# Nanobody variants against a polymerase beta nucleotidyltransferase domain

The target was a polymerase beta nucleotidyltransferase domain-containing protein, possibly one domain of it. The binder was a nanobody of 124 residues. Both chains are numbered sequentially, so binder positions do not follow an antibody scheme.

Target sequence: MELEKLPKSIQDELNIAKEIILTAGAKEIYIFGSIARGDYSDNSDIDLAIIGLEKSKFFHVYGELLEKLRHDIDVIGLDYDNEFSTELKKSGTLIRVA

Starting nanobody: QVQLVESGGSLVQPGGSLRLSCAASGRDLRKSVFGWFRQAPGKEREFVAAISPKGRSTNYADSAKGRFTLSRDNTKNTVYLQMNSLKPDDTAVYYCAARVYRPDSDDDDDLLYWGQGTQVTVSS

Predicted starting complex, target first:
């Protein structure tokens, strides 16, 4: 886990996202996608997978992220039991960041 | 300026189905999160379902899980709520909501938009 080697812009955005998501009650946060594969640039999308966020809070939390972050962000509830989260758990690269 | 217009609400019998639509206009909302909420008479507005910008994360209130399906068509700037196995307790005004992406700072803009609502009534 060499998160400190990520571009400063991505590190700052991750810290903002972690604070928002954890404050809302989530228990675990992972990165996936291009950043997790080490295939990123300063403008890469930030893909996050989370566990423990109440489903009723998802809309509000996502809205706060859209308001505060400048990178494109995609947030997936790993425990929400949809097709994408199931596939991500089976074959995706997940790096825990909170 | 964003406008959300719900449609598809109707009177149906228990066990019936409805498909609600929420058409968004005024901006490209491909980067927005959408939700459906409902409010029954004398109750507070409650969460029903939400869908992420790319449609990869969908989630539902426990009361809707297994019966409702939320989808989006970003080419039409529209989200849909397919409601099956409807029950009298589903009777409510259903509201579409969107939180929009703000690429530039604009301190006085609302980033949360609501539609006017569409009535769903389930009665025998």
């Amino acid at each position: 886990m060499e998160l400190e080697k990520l571009p400063k812009s991505i590190q700052d955005e991750l810290n903002i996202a972690k604070e928002i998501i954890l404050t809302a009650g989530a228990k675990e946060i992972y990165i996936f996608g291009s950043i997790a594969r080490g295939d990123y640039s300063d403008n890469s999308d930030i893909d996050l997978a989370i566990i423990g966020l109440e489903k009723s809070k998802f809309f509000h939390v996502y809205g706060e992220l859209l308001e505060k972050l400048r990178h494109d962000i995609d947030v997936i509830g790993l425990d929400y039991d949809n097709e994408f989260s199931t596939e991500l758990k089976k074959s995706g690269t997940l790096i825990r960041v909170a | 300026q964003v406008q959300l217009v719900e449609s598809g609400g109707s009177l149906v019998q228990p066990g019936g189905s409805l498909r609600l639509s929420c058409a968004a206009s005024g901006r490209d909302l491909r980067k927005s999160v959408f939700g459906w909420f409902r409010q029954a008479p004398g109750k507070e507005r409650e969460f029903v379902a939400a869908i992420s910008p790319k449609g990869r994360s969908t989630n539902y209130a426990d009361s809707a899980k297994g019966r409702f399906t939320l989808s989006r068509d970003n080419t039409k700037n529209t989200v849909y709520l397919q409601m099956n196995s409807l029950k009298p307790d589903d009777t409510a005004v259903y509201y579409c909501a969107a939180r929009v992406y703000r690429p530039d700072s604009d301190d006085d803009d609302d980033l949360l938009y609501w539609g006017q609502g569409t009535q769903v009534t389930v009665s025998s």

Every structure here was computed, and the binding outcomes are predictions too, with no measured affinity behind them.

In the starting model, the nanobody covered a helical stretch of the target running from K55 to E67, plus nearby strands and loops. Two kinds of surface met it there. One was greasy and aromatic: the target's F58, F59, Y62 and L66, met by the binder's V33, F37, A97 and L112. The other was acidic. The binder's K31 paired with the target's D72, K54 with D45, R56 with D47 and D74, and R99 with E67. Between these, the binder's S57 and N59 lay close to the target's I76, K55, F58 and Y80. Each variant below was built on the best design so far, called the template.

## 1. S52->G / Y101->E

S52, in CDR2, rested against the target's Y62. Y101, in CDR3, lay against L66, and its side chain hydrogen-bonded to the backbone of R70. With both changes in place, predicted binding was stronger, and the variant became the template. G52 made little contact with Y62, while E101 sat near D72, a charge of the same sign. Elsewhere, the binder's A50 reached F58 and K54 added a salt bridge with D47. Those gains may have helped, but the pair could not be separated.

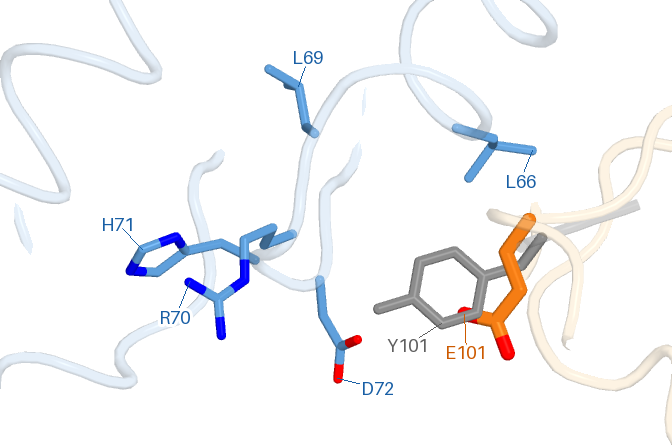
Close-up of Y101->E, with the old side chain gray, the new one orange, and target residues L66, L69, R70, H71 and D72 blue. Throughout, dashed lines are the polar contacts of just the one model drawn; the text counts only contacts that most of the models share.

## 2. G52->R / R99->Y

G52 in CDR2 had little contact with the target. R99 in CDR3 did much more: it lay against F59 and G63, hydrogen-bonded to H60 and formed a salt bridge with E67. The double change made predicted binding far weaker, so the template stayed as it was. R52 gained a salt bridge with D74 and touched Y62 and I76. Y99 kept F59, G63 and a hydrogen bond to H60 but could not pair with E67, and the whole nanobody shifted on the target. Loss of the arginine's charge was a plausible cause, though R52 may have contributed.

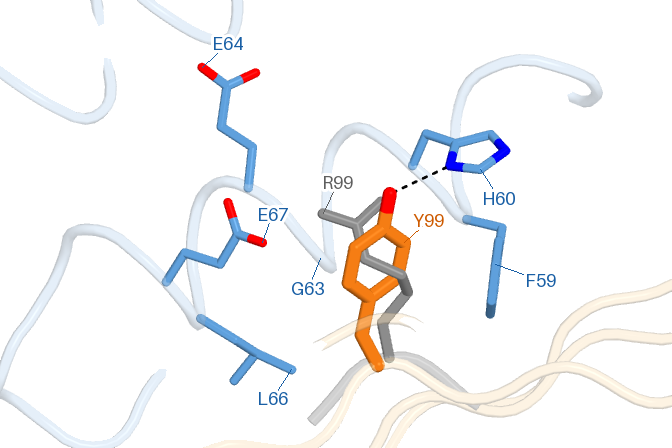
Close-up of R99->Y beside target residues F59, H60, G63, E64, L66 and E67.

## 3. R99->V

This variant changed R99 alone, the CDR3 residue that bridged to the target's E67, hydrogen-bonded to H60 and rested on F59 and G63. Far weaker binding was predicted, and the template did not change. V99 still lay against F59 and G63, but the salt bridge and hydrogen bonds were gone. A small, greasy side chain probably could not replace the arginine's charge next to an acidic residue.

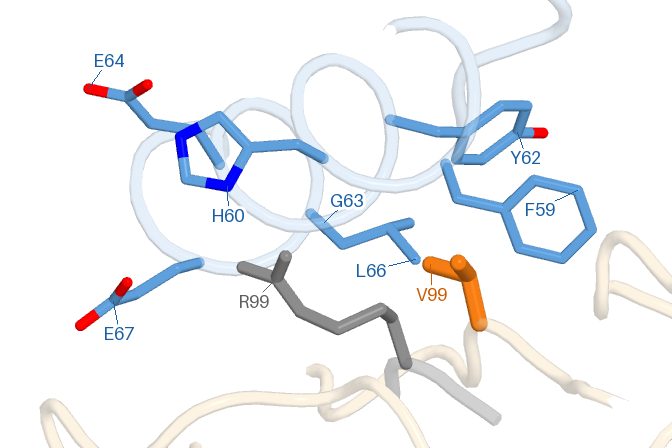
Close-up of R99->V beside target residues F59, H60, Y62, G63, E64, L66 and E67.

## 4. P103->R

P103, further along CDR3, had no steady contact with the target. Changing it to arginine gave stronger predicted binding, and R103 was carried forward in the template beside G52 and E101. Yet the new side chain had no steady contact either, so the modelled interface did not explain the gain.

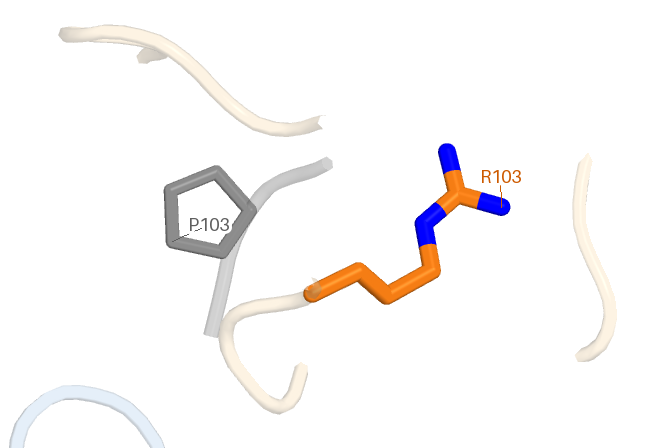
Close-up of P103->R, where no target residue is close enough to be drawn.

## 5. S57->I

S57 in CDR2 used its small side chain to hydrogen-bond to the backbone of the target's V75. With isoleucine there, predicted binding was weaker and the variant was dropped. I57 lost that hydrogen bond but touched F32, D74, I76 and F84, and the binder's K54 exchanged its salt bridge with D47 for one with D74. More greasy contact did not bring a better prediction; the added bulk may have suited this spot poorly.

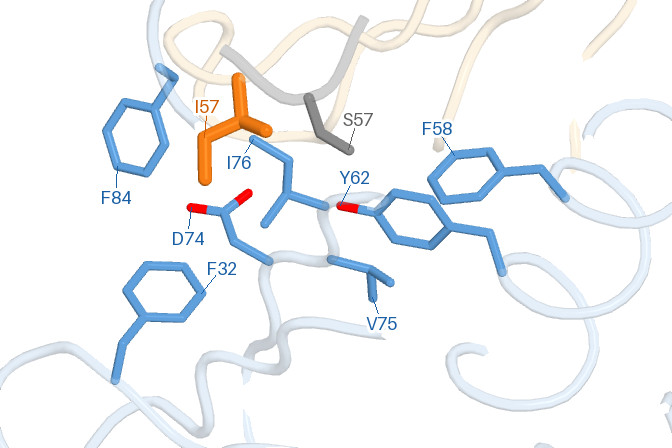
Close-up of S57->I beside target residues F32, F58, Y62, D74, V75, I76 and F84.

## 6. D104->W

D104, next to R103 in CDR3, made no steady contact with the target. Putting tryptophan there left predicted binding about the same, and the template was kept. W104 found no steady partner, although the binder's L111 lost its contact with E67. A position this loosely engaged would be expected to tolerate even a large change.

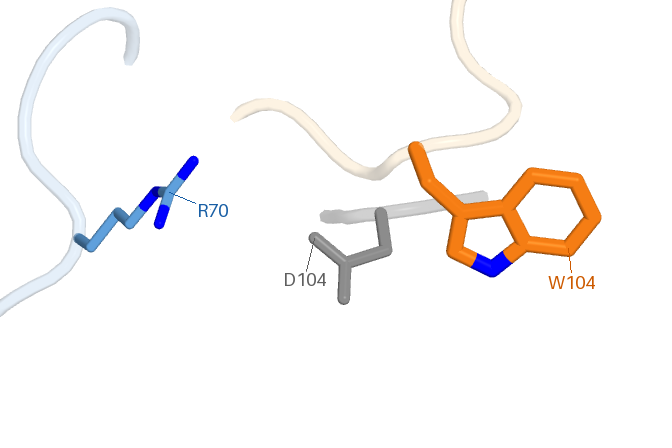
Close-up of D104->W beside target residue R70.

## 7. V33->L

V33 in CDR1 sat against the target's F59, Y62 and L66, within the greasy part of the site. Leucine in its place produced no real change in predicted binding, and the template stood. L33 held on to F59 and Y62 but lost L66, and the binder's R99 lost its hydrogen bond to H60. Swapping one greasy side chain for a slightly larger one probably preserved most of what mattered here.

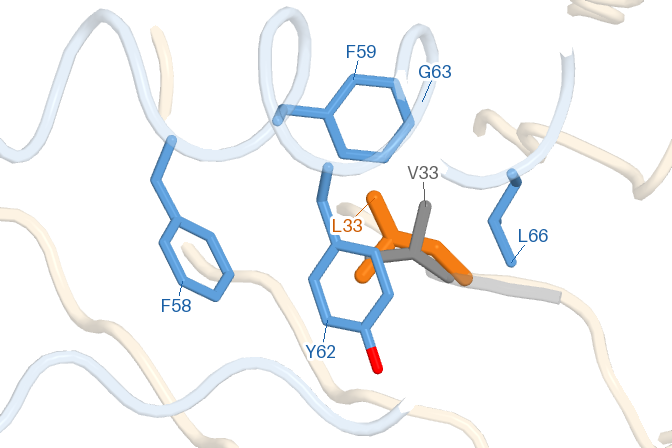
Close-up of V33->L beside target residues F58, F59, Y62, G63 and L66.

## 8. D104->Y / L112->I

D104 had no steady contact, while L112, near the end of CDR3, rested on the target's F59. Together the changes gave weaker predicted binding, so neither was kept. Y104 still touched nothing steadily and I112 still met F59. The binder's K31 lost its contact with D72, and R99 its hydrogen bond to H60. These small losses did not clearly account for the result, nor did they show which change was responsible.

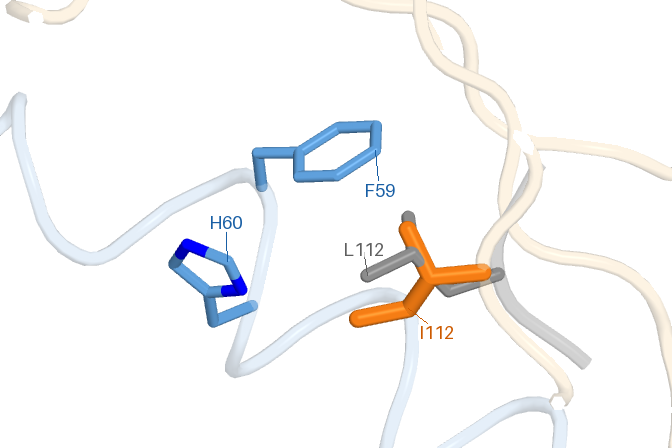
Close-up of L112->I beside target residues F59 and H60.

## 9. S57->W

S57 was again the CDR2 residue hydrogen-bonded to the backbone of the target's V75. Tryptophan made predicted binding far weaker, and the template was retained. W57 kept that hydrogen bond and added contacts with F58, Y62 and I76, but the binder's V33 lost L66, A50 lost F58 and K54 lost its contact with D74. A side chain this large probably disturbed its neighbors.

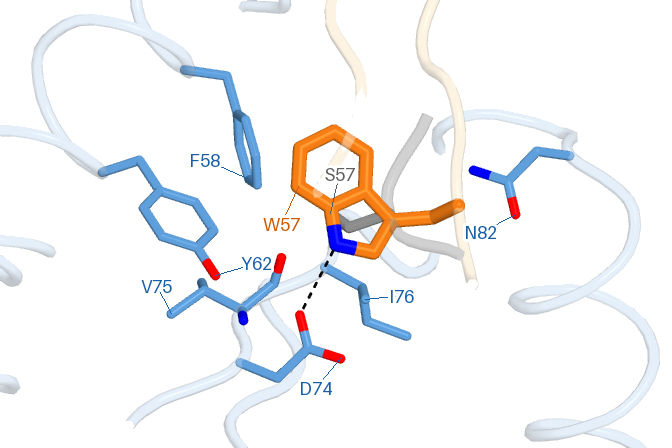
Close-up of S57->W beside target residues F58, Y62, D74, V75, I76 and N82.

## 10. S57->D / N59->D

S57 hydrogen-bonded to the backbone of V75. Two residues along, the N59 side chain hydrogen-bonded to the backbone of K55 and lay against K55, F58 and Y80. Making both acidic led to a prediction of far weaker binding, and the template was unchanged. D57 now sat near the target's D74, and D59 kept its neighbors but lost its hydrogen bond. The binder's R56 also lost its salt bridge with D47. Added negative charge facing an acidic patch was a likely problem, though the two changes were not separated.

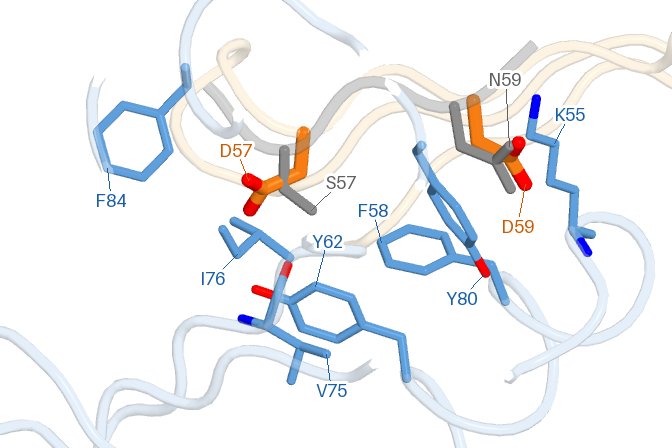
Close-up of S57->D / N59->D beside target residues K55, F58, Y62, V75, I76, Y80 and F84.

## 11. R56->Y

R56 in CDR2 formed salt bridges with the target's D47 and D74 and rested on F84. Its replacement by tyrosine left predicted binding roughly level, so the template kept its arginine. Y56 hydrogen-bonded to D74 and lay against D74, I76 and F84, while the binder's K54 moved its salt bridge from D47 to D74. The tyrosine's ring and hydroxyl may have made up for the lost charge.

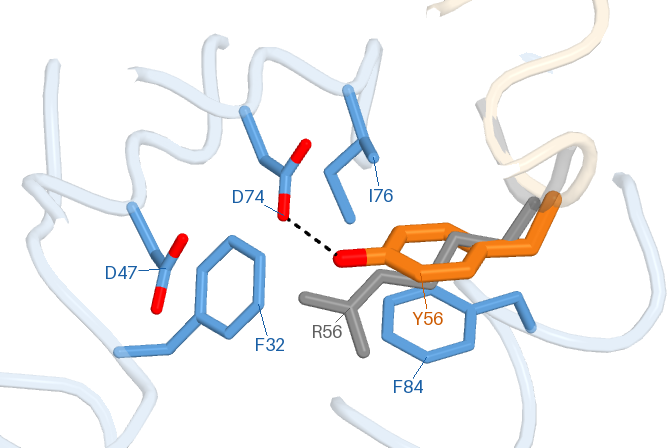
Close-up of R56->Y beside target residues F32, D47, D74, I76 and F84.

## 12. P53->V / N59->Y

P53 in CDR2 lay against the target's Y62, and N59 held the backbone of K55 while touching K55, F58 and Y80. This pair came out with weaker predicted binding and was not carried forward. V53 stayed on Y62 and added a hydrogen bond from its own backbone. Y59 shifted toward I76 and G77, losing K55, and the backbone hydrogen bond from the binder's T58 to N82 disappeared. Loss of the asparagine's polar contact with K55 may have contributed, but P53->V could not be ruled out.

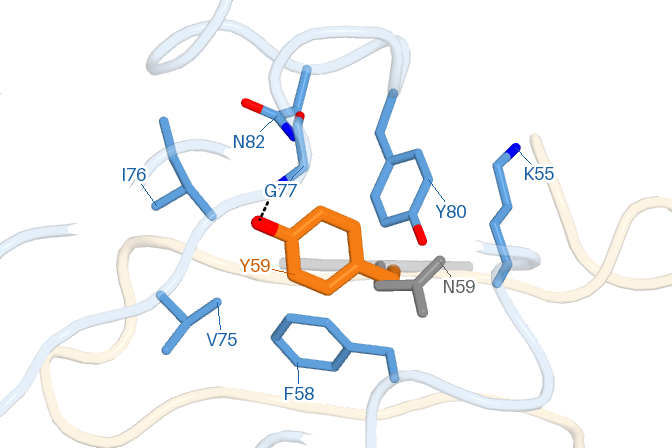
Close-up of N59->Y beside target residues K55, F58, V75, I76, G77, Y80 and N82.

## 13. K54->P / L111->I

K54 in CDR2 made salt bridges with the target's D45 and D47 and lay along D74. L111 in CDR3 touched E67. The combined variant had far weaker predicted binding, and the template remained in place. P54 kept only D74, whereas I111 still met E67. The binder's R56 also lost its salt bridge with D47. Removing a positive charge from an acidic patch was the likelier cause, but the changes were tested only together.

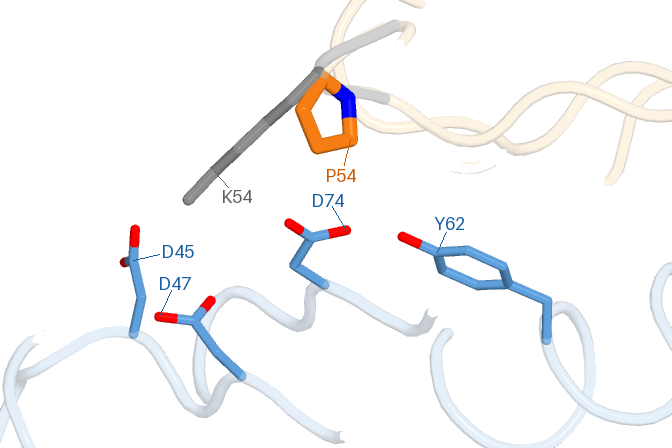
Close-up of K54->P beside target residues D45, D47, Y62 and D74.

## 14. E101->Y

E101 in CDR3 had only slight contact with the target's L66. Returning this position to the starting tyrosine gave stronger predicted binding, and Y101 entered the template. It lay against L66 and its side chain hydrogen-bonded to the backbone of I73. The binder's R103 now touched R70 and hydrogen-bonded to the backbones of R70 and H71. An aromatic side chain probably suited greasy L66 better than an acid did.

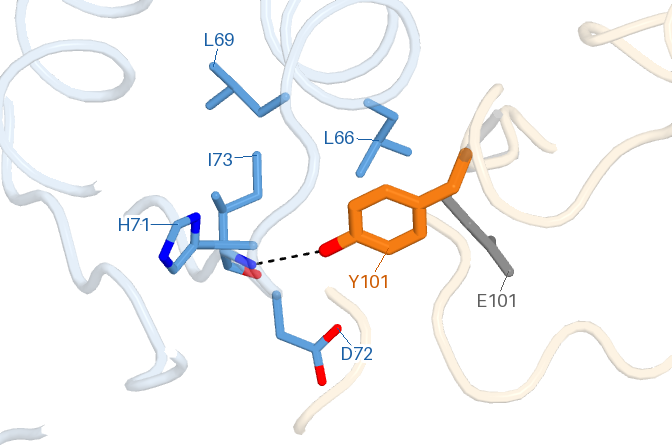
Close-up of E101->Y beside target residues L66, L69, H71, D72 and I73.

## 15. R99->P

R99 still paired with the target's E67 and lay against F59 and G63. Proline in its place made predicted binding far weaker, and the template was not altered. P99 kept F59 and G63 but had no charge to offer E67. Contacts also went elsewhere: the binder's F47 lost K55 and S56, and Y101 lost its hydrogen bond to the backbone of I73. The missing salt bridge was again a likely part of the cause.

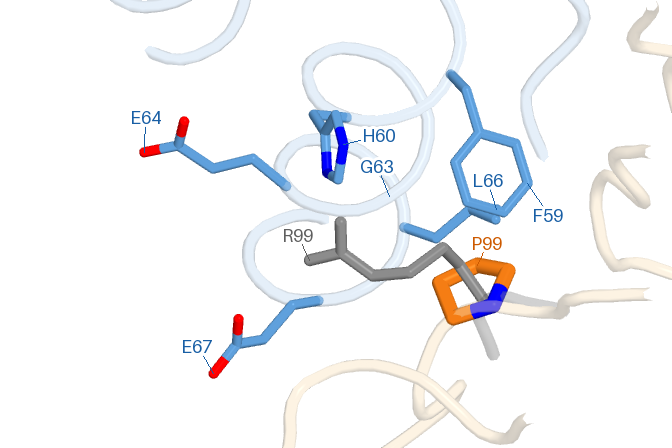
Close-up of R99->P beside target residues F59, H60, G63, E64, L66 and E67.

## 16. R99->K / V100->L

R99 made the same contacts as before, and its neighbor V100 only grazed the target's L66 and E67. With both replaced, binding was predicted to be weaker, and the template stood. K99 touched G63 alone, losing F59 and the salt bridge with E67; L100 had slight contact with L66. A positive charge without the arginine's contacts seemed insufficient, though V100->L may have played a part.

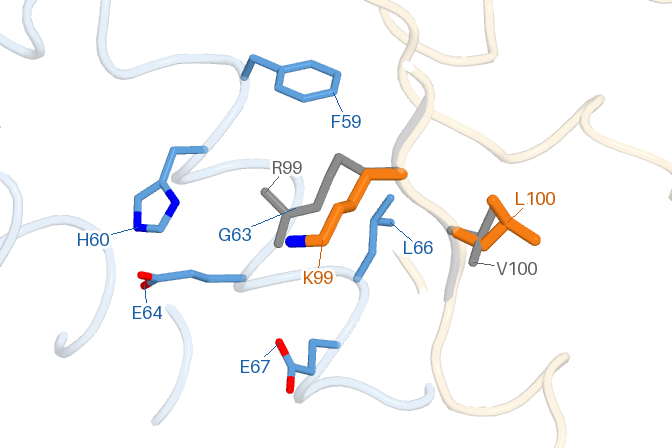
Close-up of R99->K / V100->L beside target residues F59, H60, G63, E64, L66 and E67.

## The best design

The best design was the template left by E101->Y. It differed from the start only by G52 and R103, and its predicted binding was far stronger. In its final model, R103 also formed a salt bridge with the target's D72.

Final nanobody: QVQLVESGGSLVQPGGSLRLSCAASGRDLRKSVFGWFRQAPGKEREFVAAIGPKGRSTNYADSAKGRFTLSRDNTKNTVYLQMNSLKPDDTAVYYCAARVYRRDSDDDDDLLYWGQGTQVTVSS

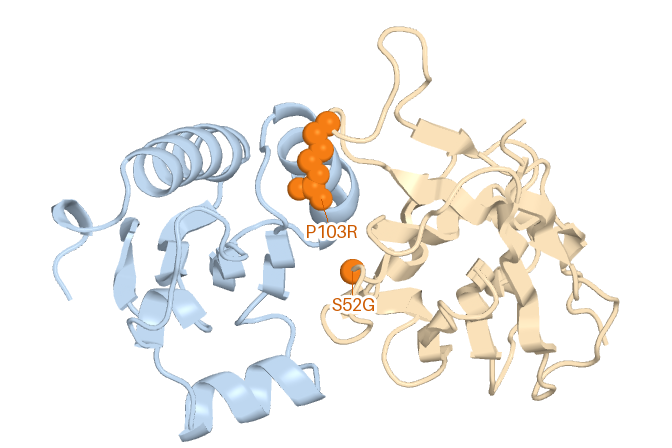
The whole final complex, with the target pale blue, the binder pale orange, and the side chains that differ from the start shown as orange spheres.

## What this target wants from a binder

The predictions favor arginine at 99, facing the target's E67 and F59. Valine and proline each failed there alone, and tyrosine and lysine did no better in pairs. Positive charge also seems to suit the acidic patch of D45, D47 and D74. K54 looks valuable, though it was tested only alongside L111->I, while R56 could become a tyrosine that still reached D74.

Position 57 favors a small, polar serine: isoleucine and tryptophan both weakened the prediction, and aspartate did so in a pair. N59 is best left alone, since both variants that changed it lost its hydrogen bond to K55's backbone and fared worse, but neither tested it singly. Near L66, tyrosine at 101 is preferred to glutamate, and position 33 accepts valine or leucine against F59 and Y62. Arginine at 103 is favored, even though its benefit appeared before its contacts did. Glycine at 52 remains less certain, having first arrived with another change.

What to avoid is bulk at 57, the loss of arginine at 99, and, more tentatively, new acids facing the target's aspartates. Extra contacts alone were a poor guide: several variants gained them and were still predicted to bind more weakly.